# A nanobody against a probable Fe(2+)-trafficking protein

The site on this probable Fe(2+)-trafficking protein poses a problem of mixed chemistry. Its helices and loops place aromatic rings, prolines and aliphatic side chains beside lysines, glutamines and a glutamate. A binder has to cover the nonpolar surface without burying polar groups that then lack partners.

Target sequence: MKKIYCMKLQKQLEGFDESPFPGPIGQKILKHISKKAWQMWLDRQVMLINEYQLNTFDPKAQTFLKEQMETFLFSKDQEPPPPPGYTETKKNK

Starting nanobody (VHH): QVQLVESGGGLVQAEGSLRLSCLVSGDLFNLALLGWYRQAPGKQREFVARIEMFGGTSYADSVRGRFTISKDNSKKTLYLQMGSLQPEDTAVYYCRLRSVDTYWGQGTQVTVSS

Modelled complex:
């Protein structure tokens, strides 16, 4: 069990032995994000997918979700813009 | 509880094709980093292919152009389409799911005869 200082939750918590996400963002997550904070992001991702009816194979949706992930984990209290091509009818859901 | 069940392995001649499936129980399928790994006798388990939660794919150099990873969110099933199979592809193939924790399937044997 590896403890790290979780930037999102601002305390020492269990981190990852292997990053849950690939690439440079994944290395940042490995260093700074606890398992608990990652679970919080996974829960939020479900809500975003459902709210905006996102197709996760669509590159625009992928870009949106990656931006949301980075903001949620590493930026404070920020509401990112809606995905490209989003209409108001999806937001009412 | 997450359980992964691989299927579709078997014996195939060189240059043949197989499609592996991995059925995932539980609610984590759409959120997870999903992948295929393989282990040949006397070797360490090695990466084959992965599909990230946002749909992007990556492949080991040894299988690029021959194997295709995909998933069906409605069936909670991960696939590996294997083409142009060679004897060196002989291995036990494992499905992996990574969310907060890592989960492995029991594996399915693929044997490619010359």
């Amino acid at each position: 069990m590896k403890k790290i200082y979780c930037m999102k939750l601002q305390k020492q918590l269990e981190g990852f032995d292997e990053s849950p996400f690939p690439g440079p963002i994944g290395q940042k997550i490995l260093k700074h994000i606890s398992k608990k904070a990652w679970q919080m992001w996974l829960d939020r991702q479900v809500m975003l997918i459902n709210e905006y009816q996102l197709n996760t194979f669509d590159p625009k949706a992928q870009t949106f979700l990656k931006e949301q992930m980075e903001t949620f984990l590493f930026s404070k209290d920020q509401e990112p813009p809606p995905p490209p091509g989003y209409t108001e009818t999806k937001k009412n859901k | 509880q997450v359980q992964l069940v691989e299927s579709g392995g078997g014996l195939v001649q060189a240059e043949g094709s197989l499609r592996l499936s991995c059925l995932v129980s539980g609610d984590l399928f759409n959120l997870a980093l999903l992948g295929w790994y393989r282990q040949a006798p006397g070797k360490q388990r090695e990466f084959v292919a992965r599909i990230e939660m946002f749909g992007g794919t990556s492949y080991a150099d040894s299988v690029r152009g021959r194997f295709t990873i995909s998933k069906d969110n409605s069936k909670k099933t991960l696939y590996l389409q294997m083409g142009s199979l060679q004897p060196e592809d002989t291995a036990v193939y494992y499905c992996r799911l990574r969310s907060v924790d890592t989960y492995w399937g029991q594996g399915t044997q693929v044997t490619v005869s010359s």

Nothing here has been assayed: all structures and effects on binding are computed predictions. Residues are numbered sequentially along each chain, without an antibody numbering scheme.

At the start, the binder's Leu31 in CDR1 lies against target Leu42 and Val46. In CDR2, Phe54 sits among target residues including Phe21, Trp41 and Leu65. In CDR3, Arg96 and Asp101 form salt bridges with target Glu18 and Lys35, respectively.

## The target loop from Glu18 to Pro22

Assuming the binder acquires E52D in CDR2 and R98L in CDR3, the complex is predicted to be much more stable. The binder's Arg98 lay against target Glu18 and hydrogen-bonded to the backbone of Glu18 and Ser19. Leu98 gives up those bonds but keeps the Glu18 contact and adds Pro20. The shorter Asp52 loses the salt bridge to target Lys66, stays against Phe21 and gains Pro22. Covering the proline rings may be worth more than the lost polar bonds, although neither substitution can be credited alone. Both are carried forward.

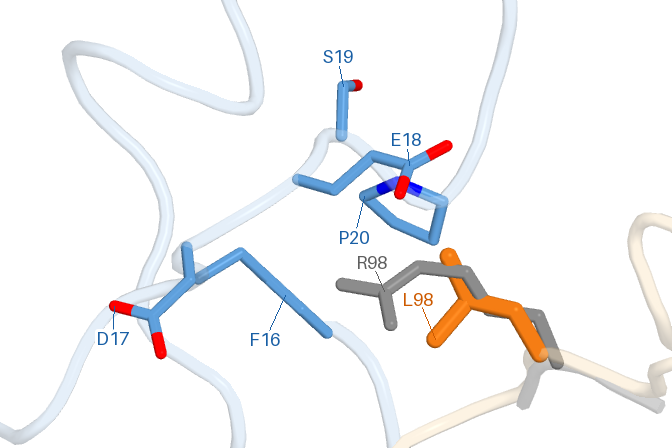
R98L beside target Glu18, Ser19 and Pro20, with the old side chain in gray, the new one in orange and target residues in blue. Here and below, any dashes link polar atoms that lie close in one sampled model; the text goes by what most predictions agree on, which may be fewer bonds.

With the best design so far as the baseline, L28S and A32G in CDR1, together with D52E, lower predicted affinity. Neither CDR1 position touches the target steadily, before or after. The restored Glu52 keeps target Pro22 but loses Phe21, as do the binder's Met53 and Phe54, and the Lys66 salt bridge does not return. The longer acid may disturb packing around that ring, or glycine may loosen CDR1.

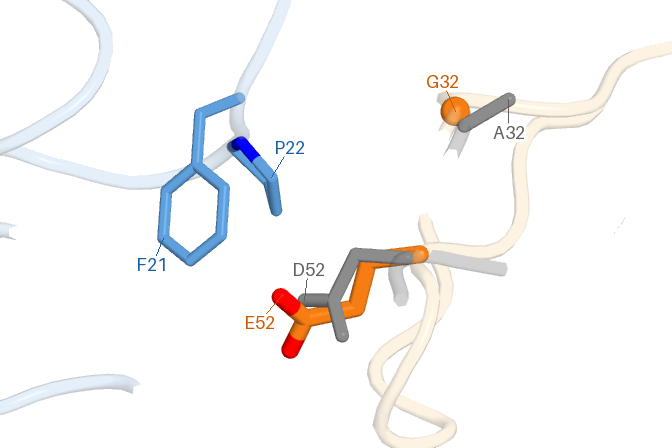
D52E and A32G, shown with target Phe21 and Pro22.

## The helical face and its neighboring loops

With L33P in CDR1 and F54Y in CDR2, the modelled association seems to deteriorate sharply. The binder's Leu33 covered target Pro20, whereas Pro33 meets Trp38. Tyr54 keeps the contacts of phenylalanine and adds hydrogen bonds to target Trp41 and Gln45. However, the binder's Leu31 leaves target Gln45 and Val46, and its Ser99 loses a backbone hydrogen bond to Trp38. Proline may reshape CDR1, so the result need not count against the hydroxyl.

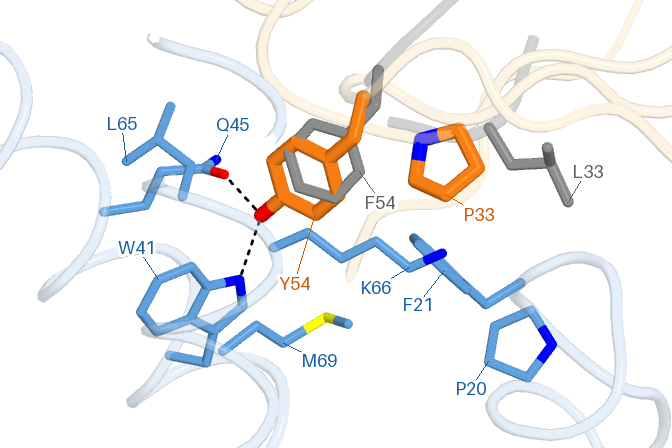
F54Y and L33P, with target Pro20, Phe21, Trp41, Gln45 and Leu65.

Introduced into the binder, L31Q in CDR1 and V100G in CDR3 give a predicted affinity that is severely compromised. Leu31 rested on target Gln45 and Val46, and Val100 on Lys35 and Gln39. The variant has no reliable bound arrangement, so new contacts cannot be read. Making one side chain polar and deleting the other plausibly weakens both nonpolar supports.

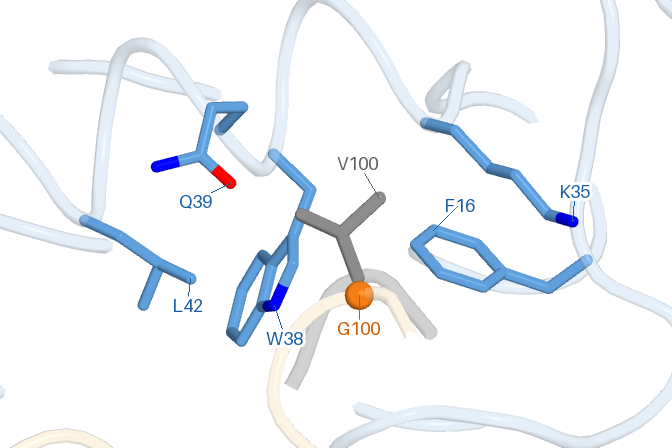
V100G near target Lys35, Trp38 and Gln39.

The next design combines L31S, M53T and R96N, which greatly weaken predicted affinity. These binder positions supplied packing on target Gln45 and Val46, packing on Phe21, and a salt bridge to Glu18, respectively. No dependable placement emerges. Serine and threonine offer less nonpolar surface, and neutral asparagine cannot form a salt bridge, so any of the three could contribute.

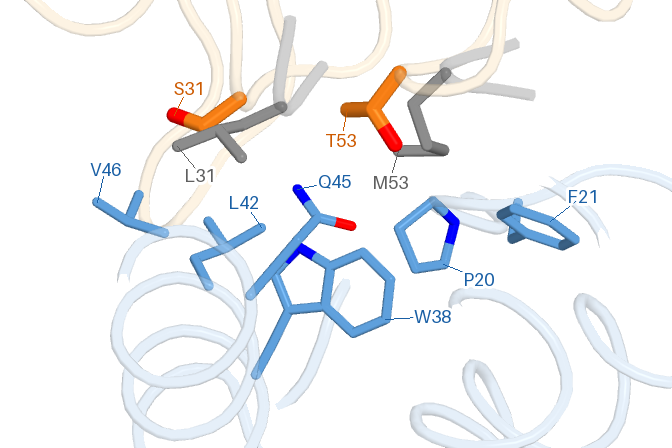
L31S and M53T, with target Phe21, Gln45 and Val46.

In the presence of M53F, L98H and S99L, predicted binding appears greatly diminished. The binder's Phe53 leaves target Phe21, the partner of methionine, for Gln45, Ile49, Thr56 and Leu65. His98 still touches target Glu18 and Pro20, while Leu99 keeps its backbone bond to Trp38 and adds Leu42. The contacts do not explain the loss, a reminder that touching more residues need not mean fitting better.

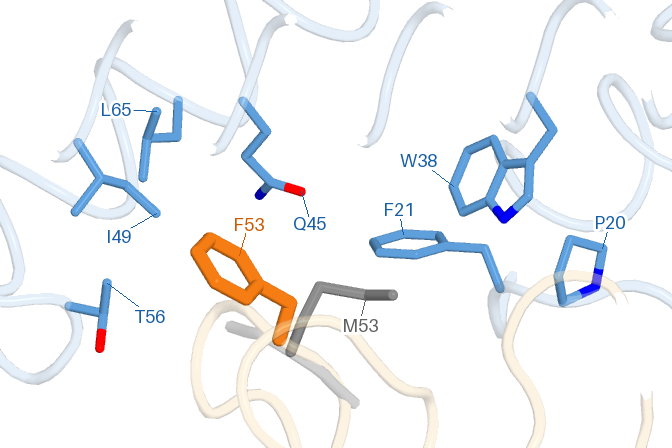
M53F among target Phe21, Gln45, Ile49, Thr56 and Leu65.

Should the binder acquire L31A and L98E, the complex is expected to be far less stable. The leucines covered target Gln45 and Val46 on one side and Glu18 and Pro20 on the other, and the variant cannot be positioned with confidence. Alanine has little reach, and a glutamate at binder position 98 would probably be repelled by target Glu18.

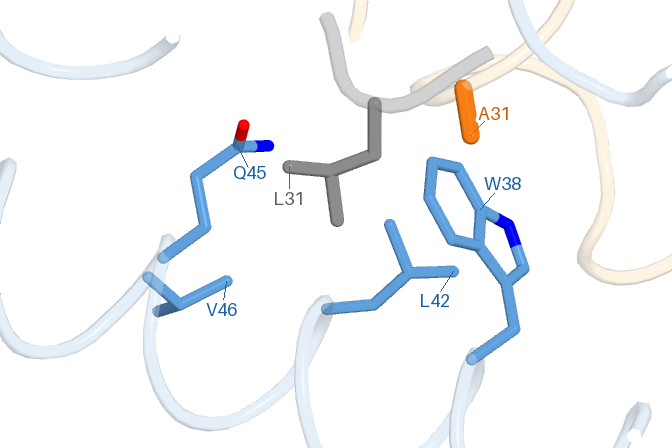
L31A facing target Leu42, Gln45 and Val46.

Relative to the best design so far, L31I, M53D and L98I lower predicted affinity steeply. Again the binding geometry is uncertain. Aspartate puts a charge where the binder's Met53 met target Phe21, which is likely costly. Isoleucine is as nonpolar as leucine but branches nearer the backbone, so it may not reproduce either leucine's fit.

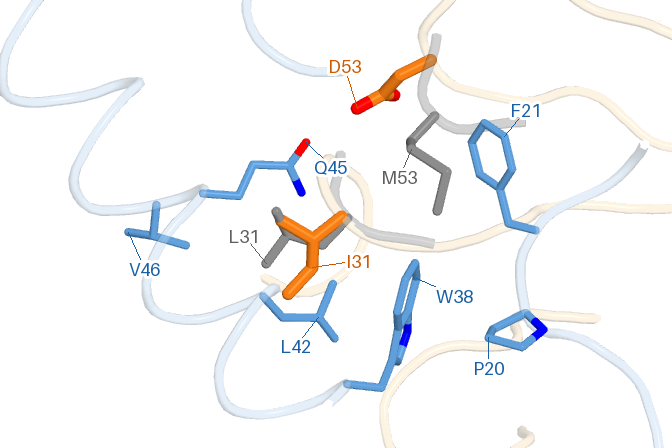
L31I and M53D, with the variant laid onto the earlier design's pose beside target Phe21, Gln45 and Val46.

## The region around target Ile49 and Thr56

With L28S and N30R in CDR1 and G56T in CDR2, the modelled association seems to improve greatly. Binder positions 28 and 56 have no steady target contact before or after. Asn30 had none either, and Arg30 only grazes target Ile49, Leu54 and Thr56.

The clearer changes are in neighboring binder residues: Leu31 moves from target Gln45 and Val46 to Ile49, and Met53 from Phe21 to Gln45 and Thr56. The gain may therefore come indirectly, through reseated loops. L28S also appeared in an earlier design that lost ground, and no substitution here is isolated. All three are carried forward into the new best design so far.

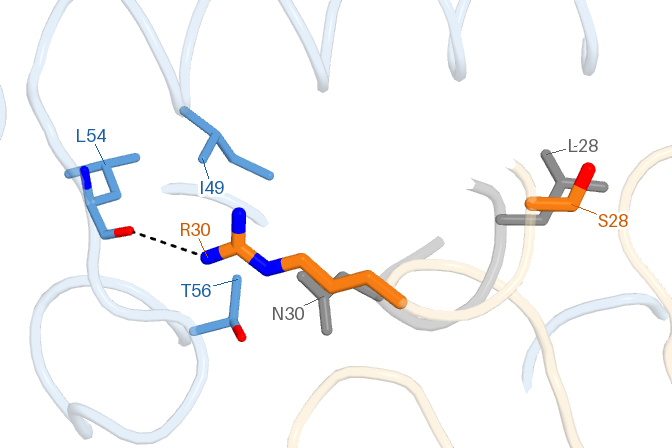
N30R and L28S, shown with target Ile49, Leu54 and Thr56.

## CDR2 and CDR3 across the site

Introduced together, D52L, R96F and S99G leave predicted affinity badly compromised. The binder's Asp52 touched target Pro22, Arg96 paired with Glu18, and Ser99 bonded through its backbone to Trp38. No trustworthy complex results. Phenylalanine cannot replace the charge pair, and glycine, though able to make the same backbone bond, may leave CDR3 too flexible.

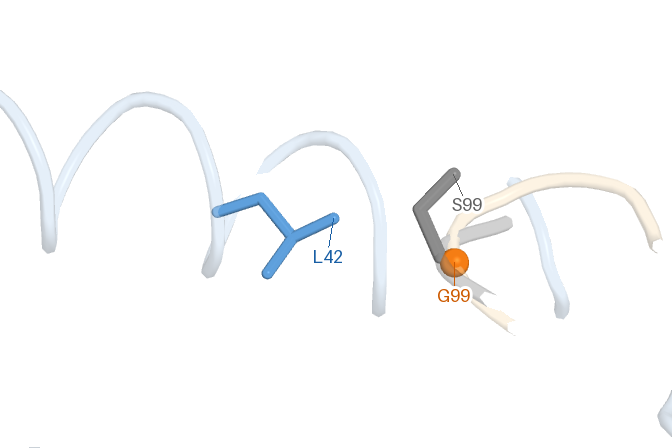
S99G near target Leu42, with the variant laid onto the earlier design's pose.

Next come F54M, L98Y and S99V, which strongly weaken predicted affinity. The binder's Phe54 lay among target Phe21, Thr56, Gln62, Leu65 and Lys66, with a backbone bond to Gln62. The model finds no convincing placement for the variant. Flexible methionine may fill that space less well than a flat ring, while tyrosine and valine may crowd CDR3 near target Pro20 and Trp38.

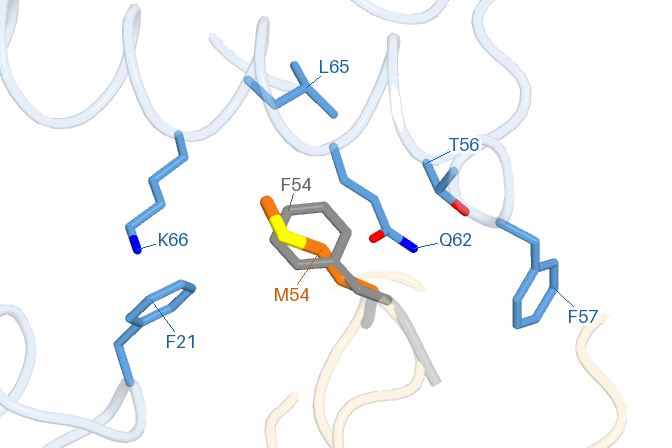
F54M among target Phe21, Thr56, Gln62, Leu65 and Lys66.

In the presence of S99Q and V100H, computed binding appears much diminished. The binder's Gln99 preserves the backbone bond to target Trp38 and adds Leu42, and His100 meets Lys35 and Gln39 as valine did. Its Leu98, however, loses target Glu18. These modest changes hardly explain so large a drop, though the bulkier pair may push CDR3 out of place.

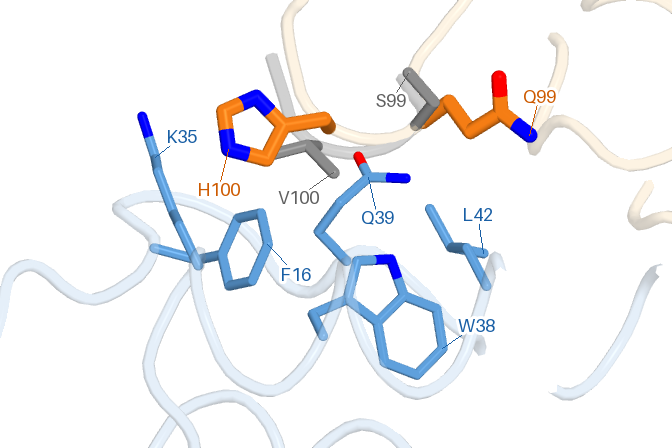
V100H and S99Q, with target Lys35, Trp38, Gln39 and Leu42.

Assuming the binder takes on L31H and V100N, the predicted complex will be much less stable. His31 touches target Leu42 instead of Ile49, and Asn100 keeps Lys35 but loses Gln39. A salt bridge from the binder's Arg50 to target Glu18 also disappears. As with the earlier replacements at these positions, compact aliphatic side chains seem hard to improve on.

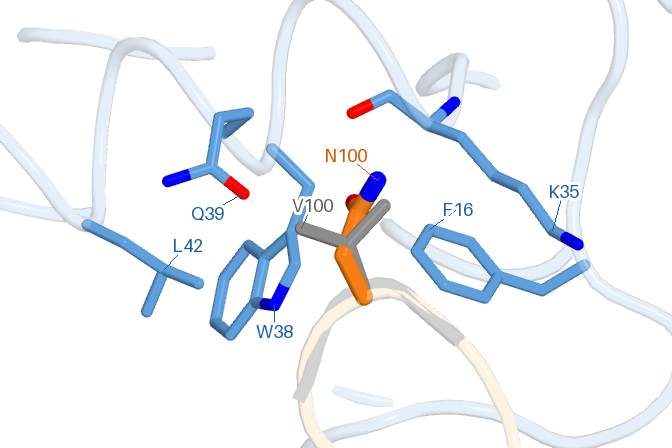
V100N beside target Lys35, Trp38 and Gln39.

Against the best design so far, L31F, G55E and L98V lower predicted affinity substantially. The binder's Phe31 adds target Val46 to Ile49, and Glu55 rests on Phe57, which glycine only brushed. The shorter Val98 keeps target Pro20 but loses Glu18. The binder also loses the Arg50 salt bridge, the contact of Met53 with target Thr56, and the backbone bond from Phe54 to Gln62. The added bulk may come at the expense of CDR2's fit.

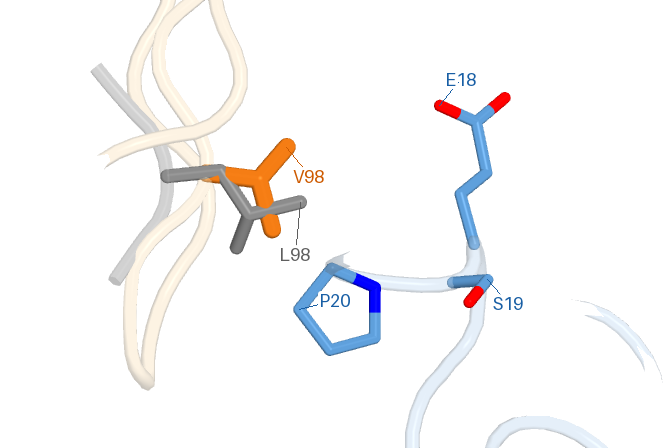
L98V against target Glu18, Ser19 and Pro20.

With F54A and R96H, the modelled association seems to deteriorate severely. The binder adopts a different pose, in which Ala54 only skims target Gln39 and His96 only skims target Thr56. Both the ring's packing and the Arg96 salt bridge to target Glu18 are gone, which suggests that one or both help fix the binder's orientation.

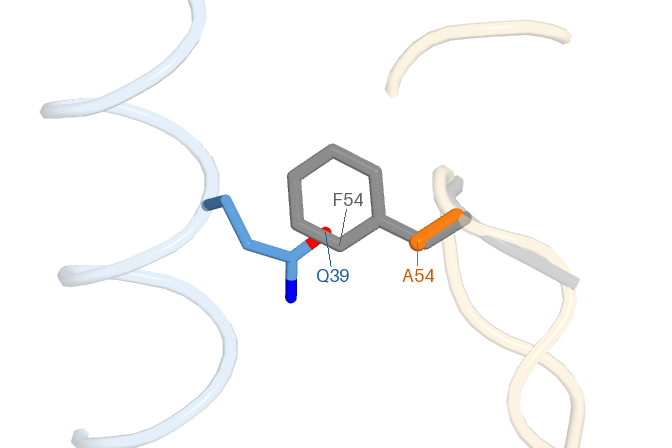
F54A near target Gln39, with the old binder laid onto the new pose.

Placed in CDR2, M53H and G55V give a predicted affinity that is heavily compromised. The binder's His53 makes only faint contact with target Gln45 and Thr56, where methionine packed. Val55 gains a fuller contact with target Phe57, but the binder's Leu31 loses Ile49 and its Leu98 loses Glu18. Histidine may adapt less well than methionine, or the loop may need glycine's backbone freedom.

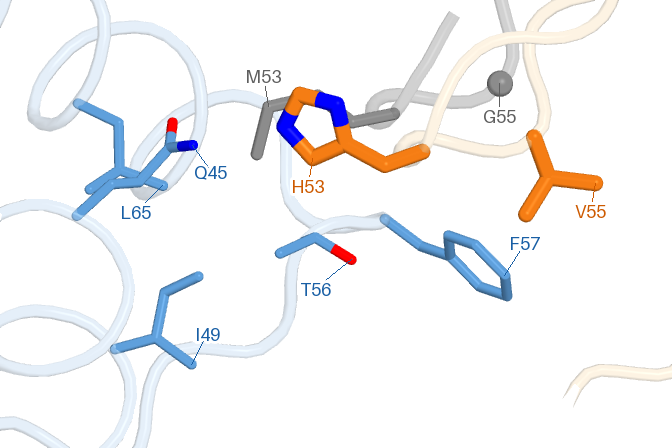
M53H and G55V, with target Gln45, Ile49, Thr56 and Phe57.

## What the target asks of a binder

The best design overall carries L28S, N30R, E52D, G56T and R98L. Its interface is modelled with confidence, and it is predicted to bind far better than the starting nanobody.

Final sequence: QVQLVESGGGLVQAEGSLRLSCLVSGDSFRLALLGWYRQAPGKQREFVARIDMFGTTSYADSVRGRFTISKDNSKKTLYLQMGSLQPEDTAVYYCRLLSVDTYWGQGTQVTVSS

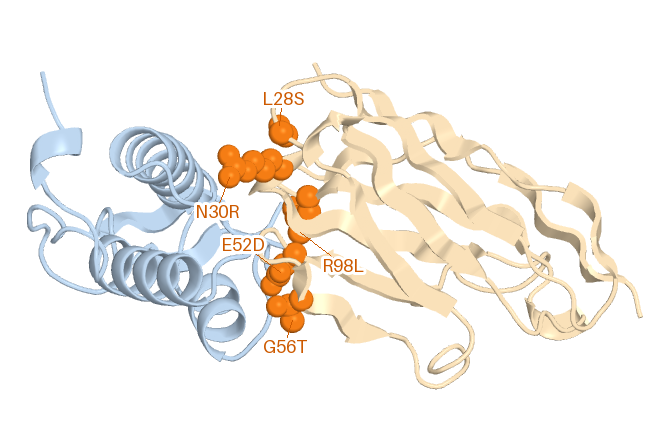
The final complex, with the target in pale blue, the binder in pale orange and side chains that differ from the start as orange spheres.

Every design changed several residues at once, so preferences at single positions remain inferences. The predictions favor a nonpolar core: the binder's Phe54 among target Phe21, Leu65 and their neighbors, flexible Met53 on Gln45 and Thr56, and Leu31 on Ile49. They also favor covering the target's prolines, with Leu33 and Leu98 on Pro20 and the short Asp52 on Pro22.

Around that core, they favor matched polar groups. The binder's Arg50 and Arg96 pair with target Glu18, which also accepts a hydrogen bond from framework Tyr37. In CDR3, a small Ser99 bonds through its backbone to target Trp38, Val100 packs on Lys35 and Gln39, and Asp101 pairs with Lys35. Ser28, Arg30 and Thr56 of the binder are favored as a set, perhaps for shaping its loops.

The predictions argue against removing the binder's ring at 54 or charge at 96, placing acids at 53 or 98, and enlarging Gly55 or Ser99. They also discourage exchanging Leu31 or Leu98, even for other hydrophobic residues, since the fit appears to depend on shape as well as nonpolar character.